Client: The surface my minibinder covers is a patch of helices and neighbouring loops on an Ecp2 effector protein domain-containing protein.

The target is: MRFQNIAYAAALTASFVSAIIVPEVPFNGISVQEQADGTTVITSISNPDTAPIISRNLATAKPRSSRNVHASRFAWPDGDCWGYQLDHTGVDEAFNGLMDWVANGGHTLCSGDNGNYYHFINRRGTIVYYCIDVPRRCGNIDINDVRYALGQMDAHCQLYEASWFKWPGSVEIIGKARFGDEICI

My starting design is: NEIAELRIRLRVLQERLSLAQEFQRARAAGQAEVSPSAGSSEEQDEKLKKNIDELRQMIESVERRLQ

Structure prediction before any mutation:
Amino acid sequence: MRFQNIAYAAALTASFVSAIIVPEVPFNGISVQEQADGTTVITSISNPDTAPIISRNLATAKPRSSRNVHASRFAWPDGDCWGYQLDHTGVDEAFNGLMDWVANGGHTLCSGDNGNYYHFINRRGTIVYYCIDVPRRCGNIDINDVRYALGQMDAHCQLYEASWFKWPGSVEIIGKARFGDEICI
Amino acid sequence: NEIAELRIRLRVLQERLSLAQEFQRARAAGQAEVSPSAGSSEEQDEKLKKNIDELRQMIESVERRLQ
Repeated sequence: MRFQNIAYAAALTASFVSAIIVPEVPFNGISVQEQADGTTVITSISNPDTAPIISRNLATAKPRSSRNVHASRFAWPDGDCWGYQLDHTGVDEAFNGLMDWVANGGHTLCSGDNGNYYHFINRRGTIVYYCIDVPRRCGNIDINDVRYALGQMDAHCQLYEASWFKWPGSVEIIGKARFGDEICI
Repeated sequence: NEIAELRIRLRVLQERLSLAQEFQRARAAGQAEVSPSAGSSEEQDEKLKKNIDELRQMIESVERRLQ
């Protein structure tokens, strides 16, 4: 009895997965919470009264073998360049929006046990995002962090290339992508 | 609104140029790390110079459209 209960608890324990394919939504940022029955509940973090999106038993349970929708073009220890171009106006406006989001002393974002929060600014289908890639951790981000991450991507990638940067030794990621991309890998 | 979009873009492009120039100065002074996986230091410097030149060109283009 105790051995079976241990085995079931281990088998039924949901693993935290930070990577998501970003659904097309009319708001900035999402909470993604995986339920015990295998359904995924997606809600707006900016408009919590918005009806949740429920996705039942995704057959492709976020595949761990898939790194992203696009192959890496160039990687450095702290980031990756994905080899495709984003809408130029979308990138610059979304980056401005992320800087505005942190302008008054920064923000904290935390992950949970079975879900995560993905802040992003959406402009023209392009997103600039901030996320946490480890469970039960918090990141603190201010305007200097956003500037630093953009500078790192601009030093290693083409200026409008889909890309991400992760602070070494940290759990925090900032990136540029579009709806339909797998992010926070 | 096209003018509002261009003003936002100009502000961001100027910020990106400032950041890229800061990285370039720090590398020249030996104060910024070179990515070990990015090939030679010279190749990274050329990539950064190319991005700076592109930012300057885009800023000039946006400024002309705002006149």

Consultant: Structures and outcomes here all come from computation, not experiment. Residues numbered up to 67 are the binder's; every higher number is the target's.

Client: Take arginine 9 to methionine, valine 12 to tryptophan and alanine 38 to leucine. On the first helix, Arg9 touches Thr89, salt-bridges Asp92 and hydrogen-bonds Tyr160, while Val12 rests against Asp92 and Asn96. Ala38, in the loop, has no steady partner. Might this design bind more poorly?

Consultant: Yes, far poorer binding is expected. No reliable placement emerges. Losing arginine's polar bonds or crowding in a tryptophan could be responsible.

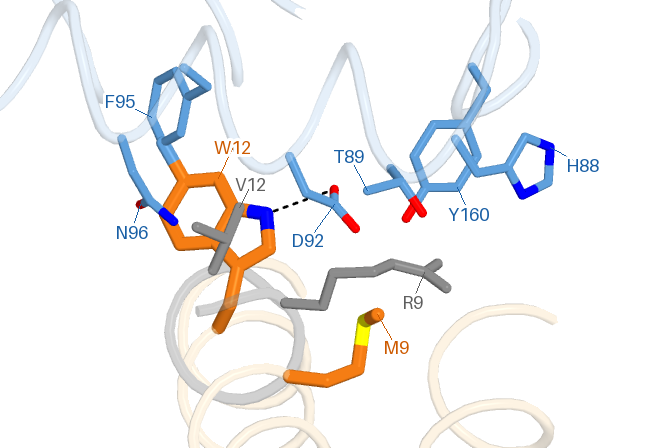
Valine 12 to tryptophan and arginine 9 to methionine near Asp92, Asn96 and Tyr160, with old side chains gray, new ones orange and target residues blue. Only one of the repeated predictions is pictured each time, with dashes for its possible hydrogen bonds; the description keeps to bonds found in a majority of the models.

Client: Should I expect a boost from isoleucine 8 to histidine, arginine 16 to tryptophan and asparagine 51 to valine? Ile8 touches Glu93 and Asn96. Arg16, also on the first helix, salt-bridges Asp92 and Asp154, touches Leu150 and Leu159, and hydrogen-bonds Leu159's backbone. Second-helix Asn51 touches Leu159 and hydrogen-bonds the backbones of Asp154 and Cys157.

Consultant: No, expect a steep decline. The binding position becomes uncertain, plausibly because tryptophan and valine cannot reproduce that polar network.

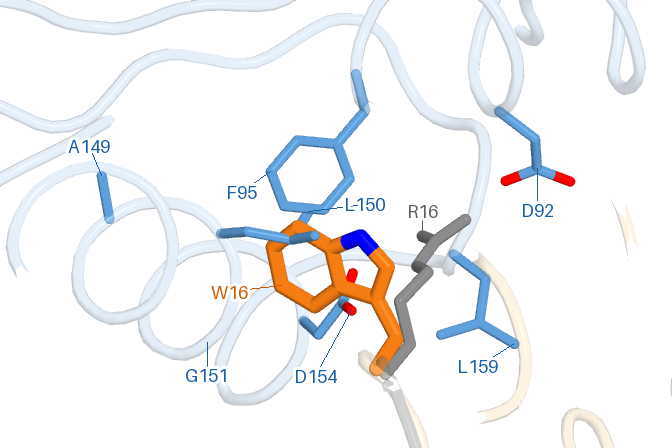
Arginine 16 to tryptophan, overlaid on the earlier pose near Asp92 and Asp154.

Client: Leu13 only grazes Asp92 and Tyr160, while Arg16 holds both aspartates. In what direction, if any, would leucine 13 to phenylalanine with arginine 16 to serine move binding?

Consultant: Sharply downward, by prediction, with no dependable complex. Serine is uncharged and probably too short to span those aspartates, though phenylalanine may contribute.

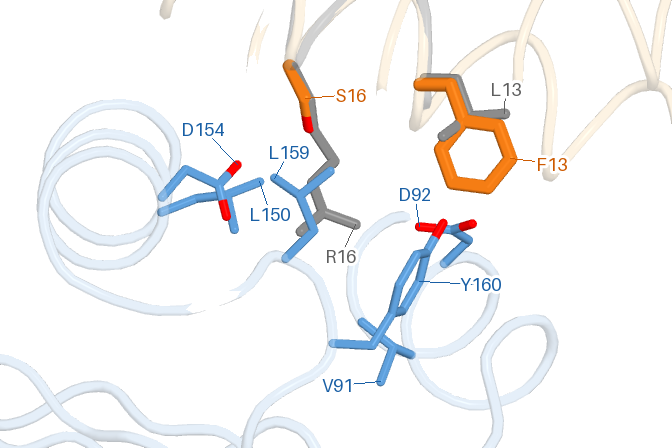
Arginine 16 to serine and leucine 13 to phenylalanine, overlaid on the earlier pose near Asp92, Asp154 and Tyr160.

Client: Glu15 lies against Arg147 in a salt bridge, and the loop's Pro36 touches Pro77. How do glutamate 15 to lysine and proline 36 to lysine alter recognition?

Consultant: Predicted recognition worsens greatly, leaving no trustworthy arrangement. Lys15 would put positive charge beside Arg147, so repulsion is a reasonable suspect.

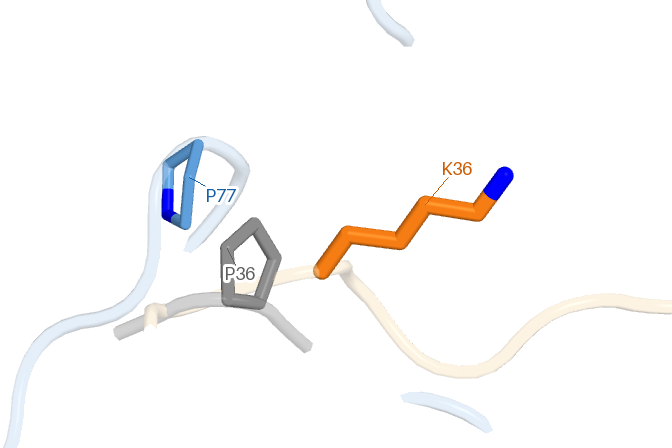
Proline 36 to lysine beside Pro77.

Client: Arg16 bridges the aspartates, Phe23 touches Tyr148 and Gly151, and second-helix Lys47, near the positive Arg73, touches His156 and bonds to its backbone. Briefly: arginine 16 to lysine, phenylalanine 23 to tyrosine, lysine 47 to arginine, and binding?

Consultant: They impair it, as modelled. Tyr23 meets Ala155, and Arg47 keeps lysine's contacts while adding Cys157. Lys16 retains only the Asp92 bridge, suggesting that charge alone cannot replace arginine's broad, multiply bonding tip.

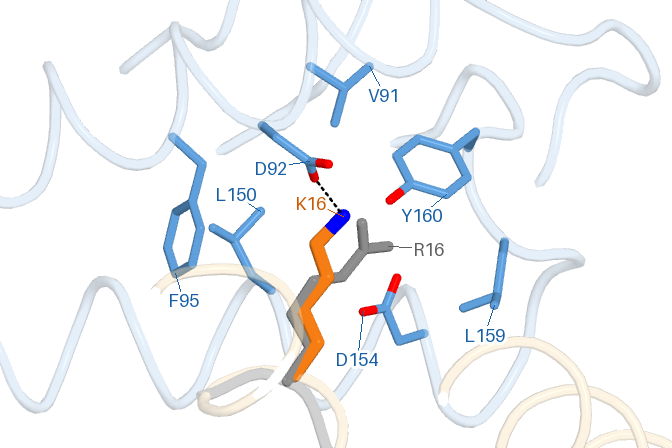
Arginine 16 to lysine near Asp92, Asp154 and Leu159.

Client: Might phenylalanine 23 to tyrosine with proline 36 to glycine bind more poorly? Again, Phe23 lies on Tyr148 and Gly151, and Pro36 on Pro77.

Consultant: No; it is predicted to bind better, and becomes the running best. Tyr23 rests on Ala155, Gly36 has no steady contact, and Arg16 stops packing against Leu159. Gln44 now touches His156 and hydrogen-bonds Ala155's backbone. Perhaps the binder settles differently, but neither mutation alone can take the credit.

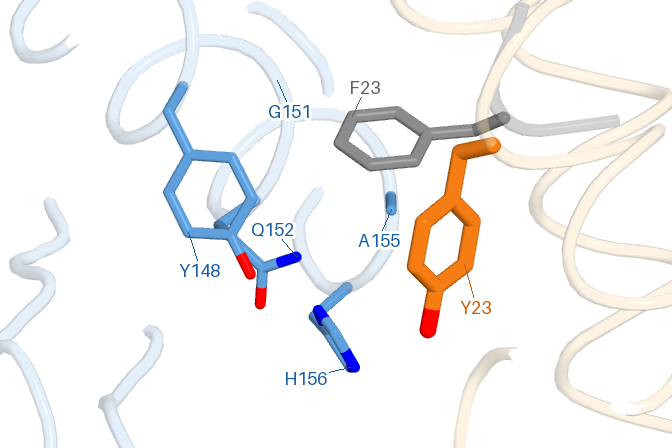
Phenylalanine 23 to tyrosine near Tyr148, Gly151 and Ala155.

Client: On that design, should I expect glutamate 5 to tyrosine, isoleucine 8 to serine and arginine 9 to serine to boost binding? Glu5 sits near the similarly negative Glu93, Ile8 touches Asn96, and Arg9 bonds to Asp92 and Tyr160.

Consultant: No, expect a large decline. The binder cannot be placed with confidence. Two short serines probably sacrifice more than any relief of repulsion repays.

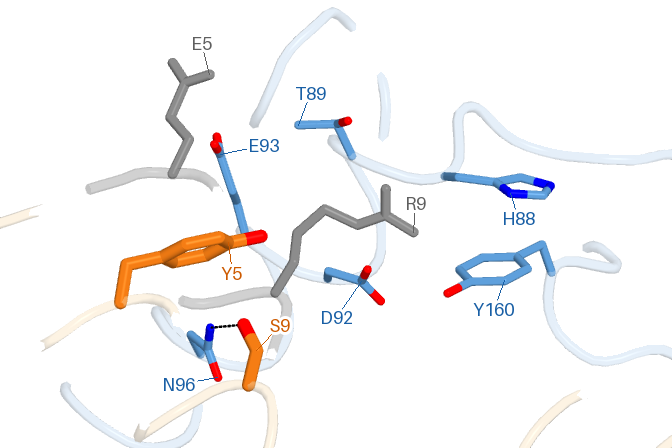
Arginine 9 to serine and glutamate 5 to tyrosine near Asp92, Glu93 and Tyr160.

Client: Which way, if any, would glutamate 5 to lysine, arginine 9 to threonine and glutamine 44 to glutamate move binding? Glu5 neighbours Glu93, Arg9 holds Asp92 and Tyr160, and second-helix Gln44 contacts Ala155 and His156.

Consultant: Far downward, in the prediction. Lys5 merely brushes Glu93, Thr9 hardly reaches Asp92, and Glu44 shifts to Phe74. The lost polar bonds likely matter, and reversing position 5's charge yields no compensating salt bridge.

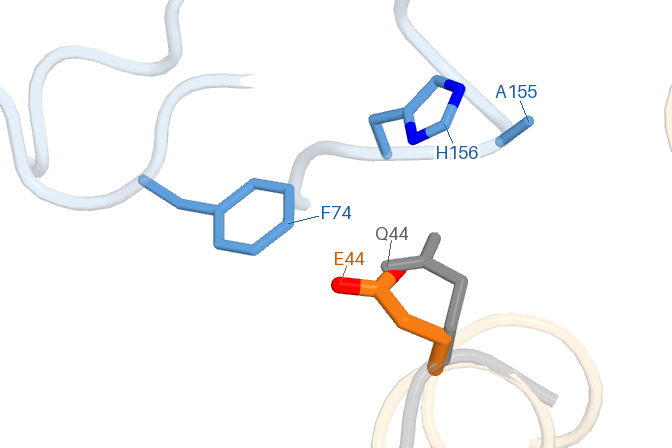
Glutamine 44 to glutamate near Phe74, Ala155 and His156.

Client: How do glutamate 15 to isoleucine, glycine 39 to methionine and lysine 47 to arginine alter recognition? Glu15 pairs with Arg147, the loop's Gly39 lacks a steady partner, and Lys47 bonds to His156's backbone near Arg73.

Consultant: Computed recognition improves, making this the running best. Ile15 lies against Met99 and Arg147, Met39 against Phe74, and Arg47 against His156 and Gln158. Together, the added packing seems to outweigh losing a salt bridge and Gln44's earlier contacts.

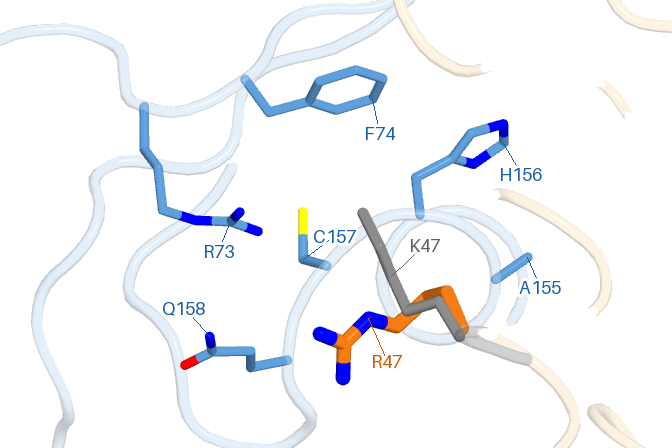
Lysine 47 to arginine near Arg73, His156 and Gln158.

Client: Now Glu5 still neighbours Glu93, Arg9 contacts Thr89, Asp92 and Tyr160, and Arg47 touches His156 and Gln158. Briefly: glutamate 5 to alanine, arginine 9 to glutamine, arginine 47 to lysine, and binding?

Consultant: They are predicted to impair it. Ala5 scarcely meets Glu93, and Gln9 only skims Asp92. Lys47 touches His156 and Cys157 but is near Arg73 again. Neutral glutamine cannot form the salt bridge, which may be the main cost.

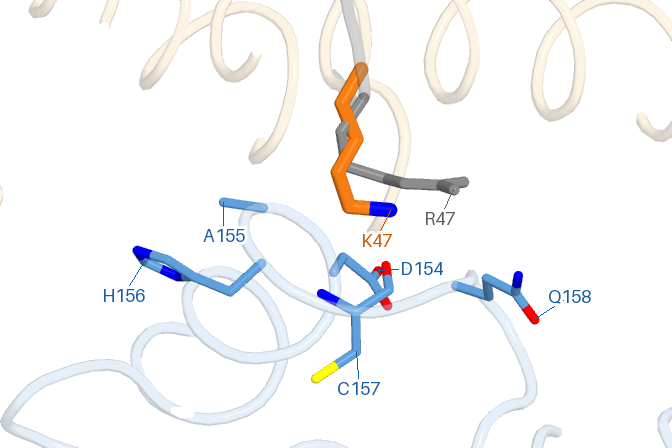
Arginine 47 to lysine near His156, Cys157 and Gln158.

Client: Val12 covers Asp92 and Asn96, while the loop's Ser37 brushes the stretch from Phe74 to Pro77. Might valine 12 to asparagine with serine 37 to phenylalanine bind more poorly?

Consultant: Yes, much poorer binding is expected. Asn12 hydrogen-bonds Asn96, and Tyr23 and Arg47 gain bonds to His156, but Phe37 finds no steady partner. Ile8 loses Asn96 and Arg9 loses Tyr160. Extra hydrogen bonds apparently do not offset a looser fit along the first helix.

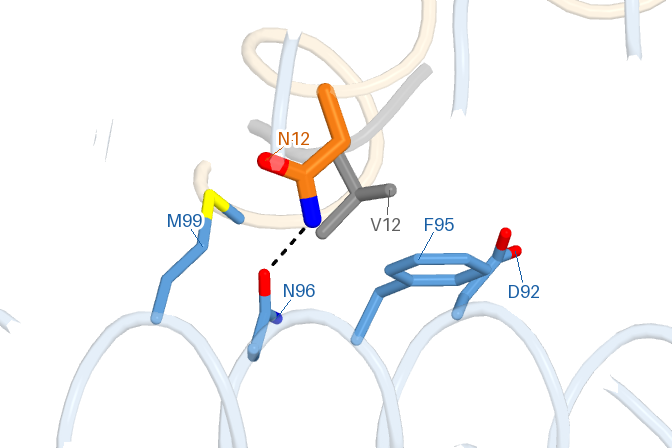
Valine 12 to asparagine near Asp92 and Asn96.

Client: Should I expect a boost from isoleucine 8 to valine, arginine 16 to phenylalanine and methionine 58 to arginine? Ile8 touches Glu93 and Asn96, Arg16 bridges the aspartates, and second-helix Met58 rests on Tyr160.

Consultant: No, expect a severe decline, with no convincing bound arrangement. An uncharged ring likely leaves the aspartates unpaired, though the other mutations may also hurt.

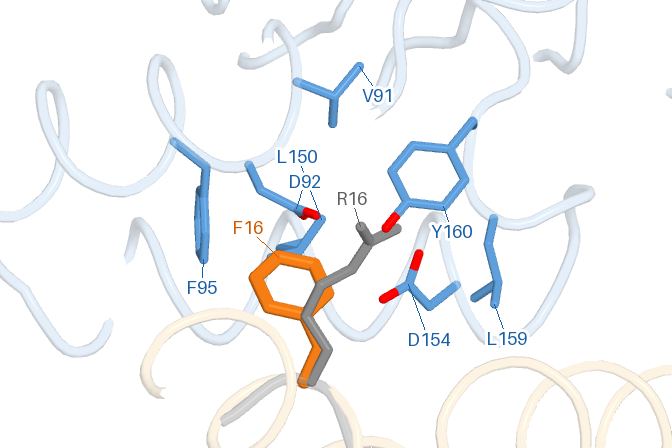
Arginine 16 to phenylalanine, overlaid on the earlier pose near Asp92, Leu150 and Asp154.

Client: Ala38 now touches Phe74, and Arg16 contacts Leu150 and Leu159 besides the aspartates. In what direction, if any, would arginine 16 to leucine with alanine 38 to isoleucine move binding?

Consultant: Steeply downward, as computed, and the binder's placement is unresolved. Leucine might suit the target's leucines, but offers the acids nothing.

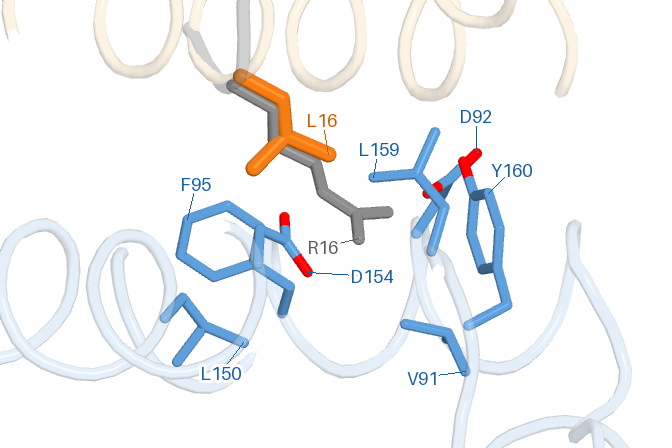
Arginine 16 to leucine near Asp92, Leu150, Asp154 and Leu159.

Client: How do tyrosine 23 to phenylalanine, methionine 39 to proline and glutamate 54 to aspartate alter recognition? Tyr23 touches Ala155, Met39 touches Phe74, and second-helix Glu54 grazes Leu159.

Consultant: Predicted recognition is about unchanged, so the running best stands. Phe23 meets Ala155 and His156, Pro39 loses Phe74, Asp54 still grazes Leu159, and Arg47 loses Gln158. The hydroxyl and the methionine contact may be dispensable, or the effects may cancel.

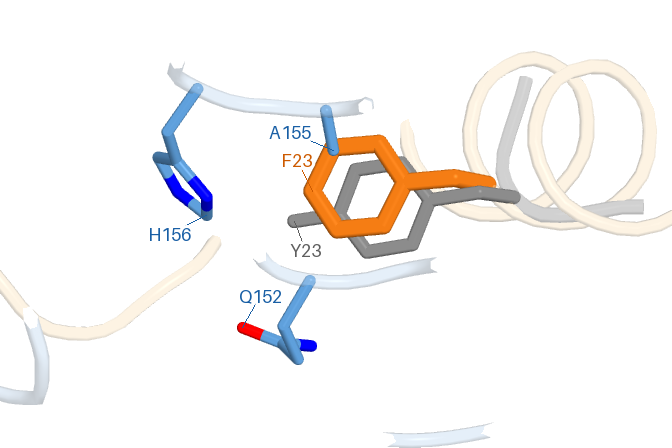
Tyrosine 23 to phenylalanine near Ala155 and His156.

Client: Arg11 hydrogen-bonds Asn96, Gln44 now bonds to His156, and Asn51 grips the Asp154 and Cys157 backbones while touching Leu159. Briefly: arginine 11 to histidine, glutamine 44 to isoleucine, asparagine 51 to tyrosine, and binding?

Consultant: They greatly impair modelled binding, and no position is reliable. Three hydrogen-bonding residues change at once, and tyrosine may be too bulky for asparagine's place against the backbone.

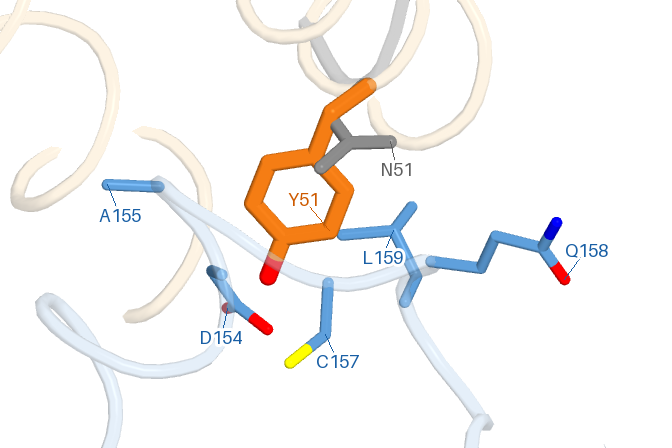
Asparagine 51 to tyrosine, overlaid on the earlier pose near Asp154, Cys157 and Leu159.

Client: Might arginine 9 to asparagine, valine 34 to tyrosine and glutamate 54 to phenylalanine weaken binding? Arg9 contacts Thr89, Asp92 and Tyr160, the loop's Val34 touches Pro77, and Glu54 brushes Leu159.

Consultant: Yes, far weaker binding is expected. Phe54 gains His88, Leu159 and Tyr160, and Ser35 picks up Pro77. But Asn9 hardly reaches Asp92, Tyr34 only skims Ala155 and His156, Arg47 loses Gln158, and Leu48 loses Ala155. The new packing apparently cannot repay these losses, particularly Arg9's bonds.

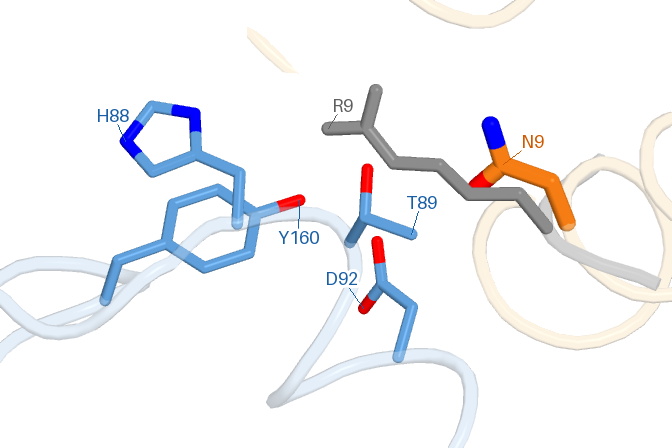
Arginine 9 to asparagine near Thr89, Asp92 and Tyr160.

Client: Which design is best overall?

Consultant: The one carrying glutamate 15 to isoleucine, phenylalanine 23 to tyrosine, proline 36 to glycine, glycine 39 to methionine and lysine 47 to arginine. It is predicted to bind better than the start, with a confidently modelled interface.

Its sequence is: NEIAELRIRLRVLQIRLSLAQEYQRARAAGQAEVSGSAMSSEEQDERLKKNIDELRQMIESVERRLQ

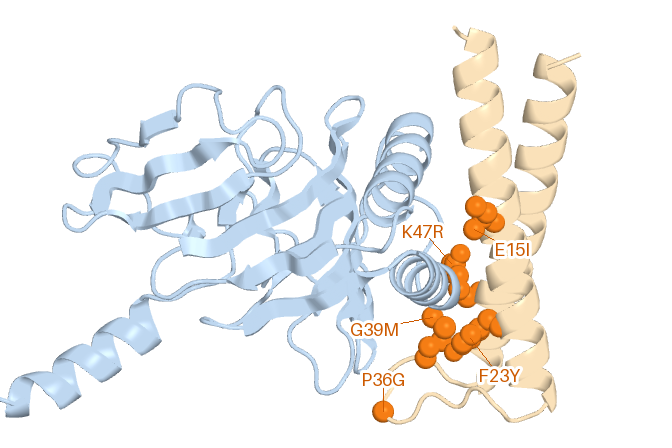
The whole final complex, with the target pale blue, the binder pale orange and side chains that differ from the start as orange spheres.

Client: What does this target want from a binder?

Consultant: The predictions favor arginine at binder positions 9 and 16, both pairing with the target's Asp92, and Arg16 also with Asp154. Every design replacing either fares worse, though always alongside other mutations. They also favor keeping nonpolar Ile8 and compact Val12 against Asn96, and Asn51 bonded to the target's backbone. Leu19, Leu55 and Met58 supply surrounding packing.

The predicted gains come in groups: an aromatic ring at 23 with glycine at 36, then hydrophobic residues at 15 and 39 with arginine at 47. The predictions argue against lysine facing Arg147, bulky or polar replacements at 12, and, most consistently, trading either central arginine for a shorter or hydrophobic side chain.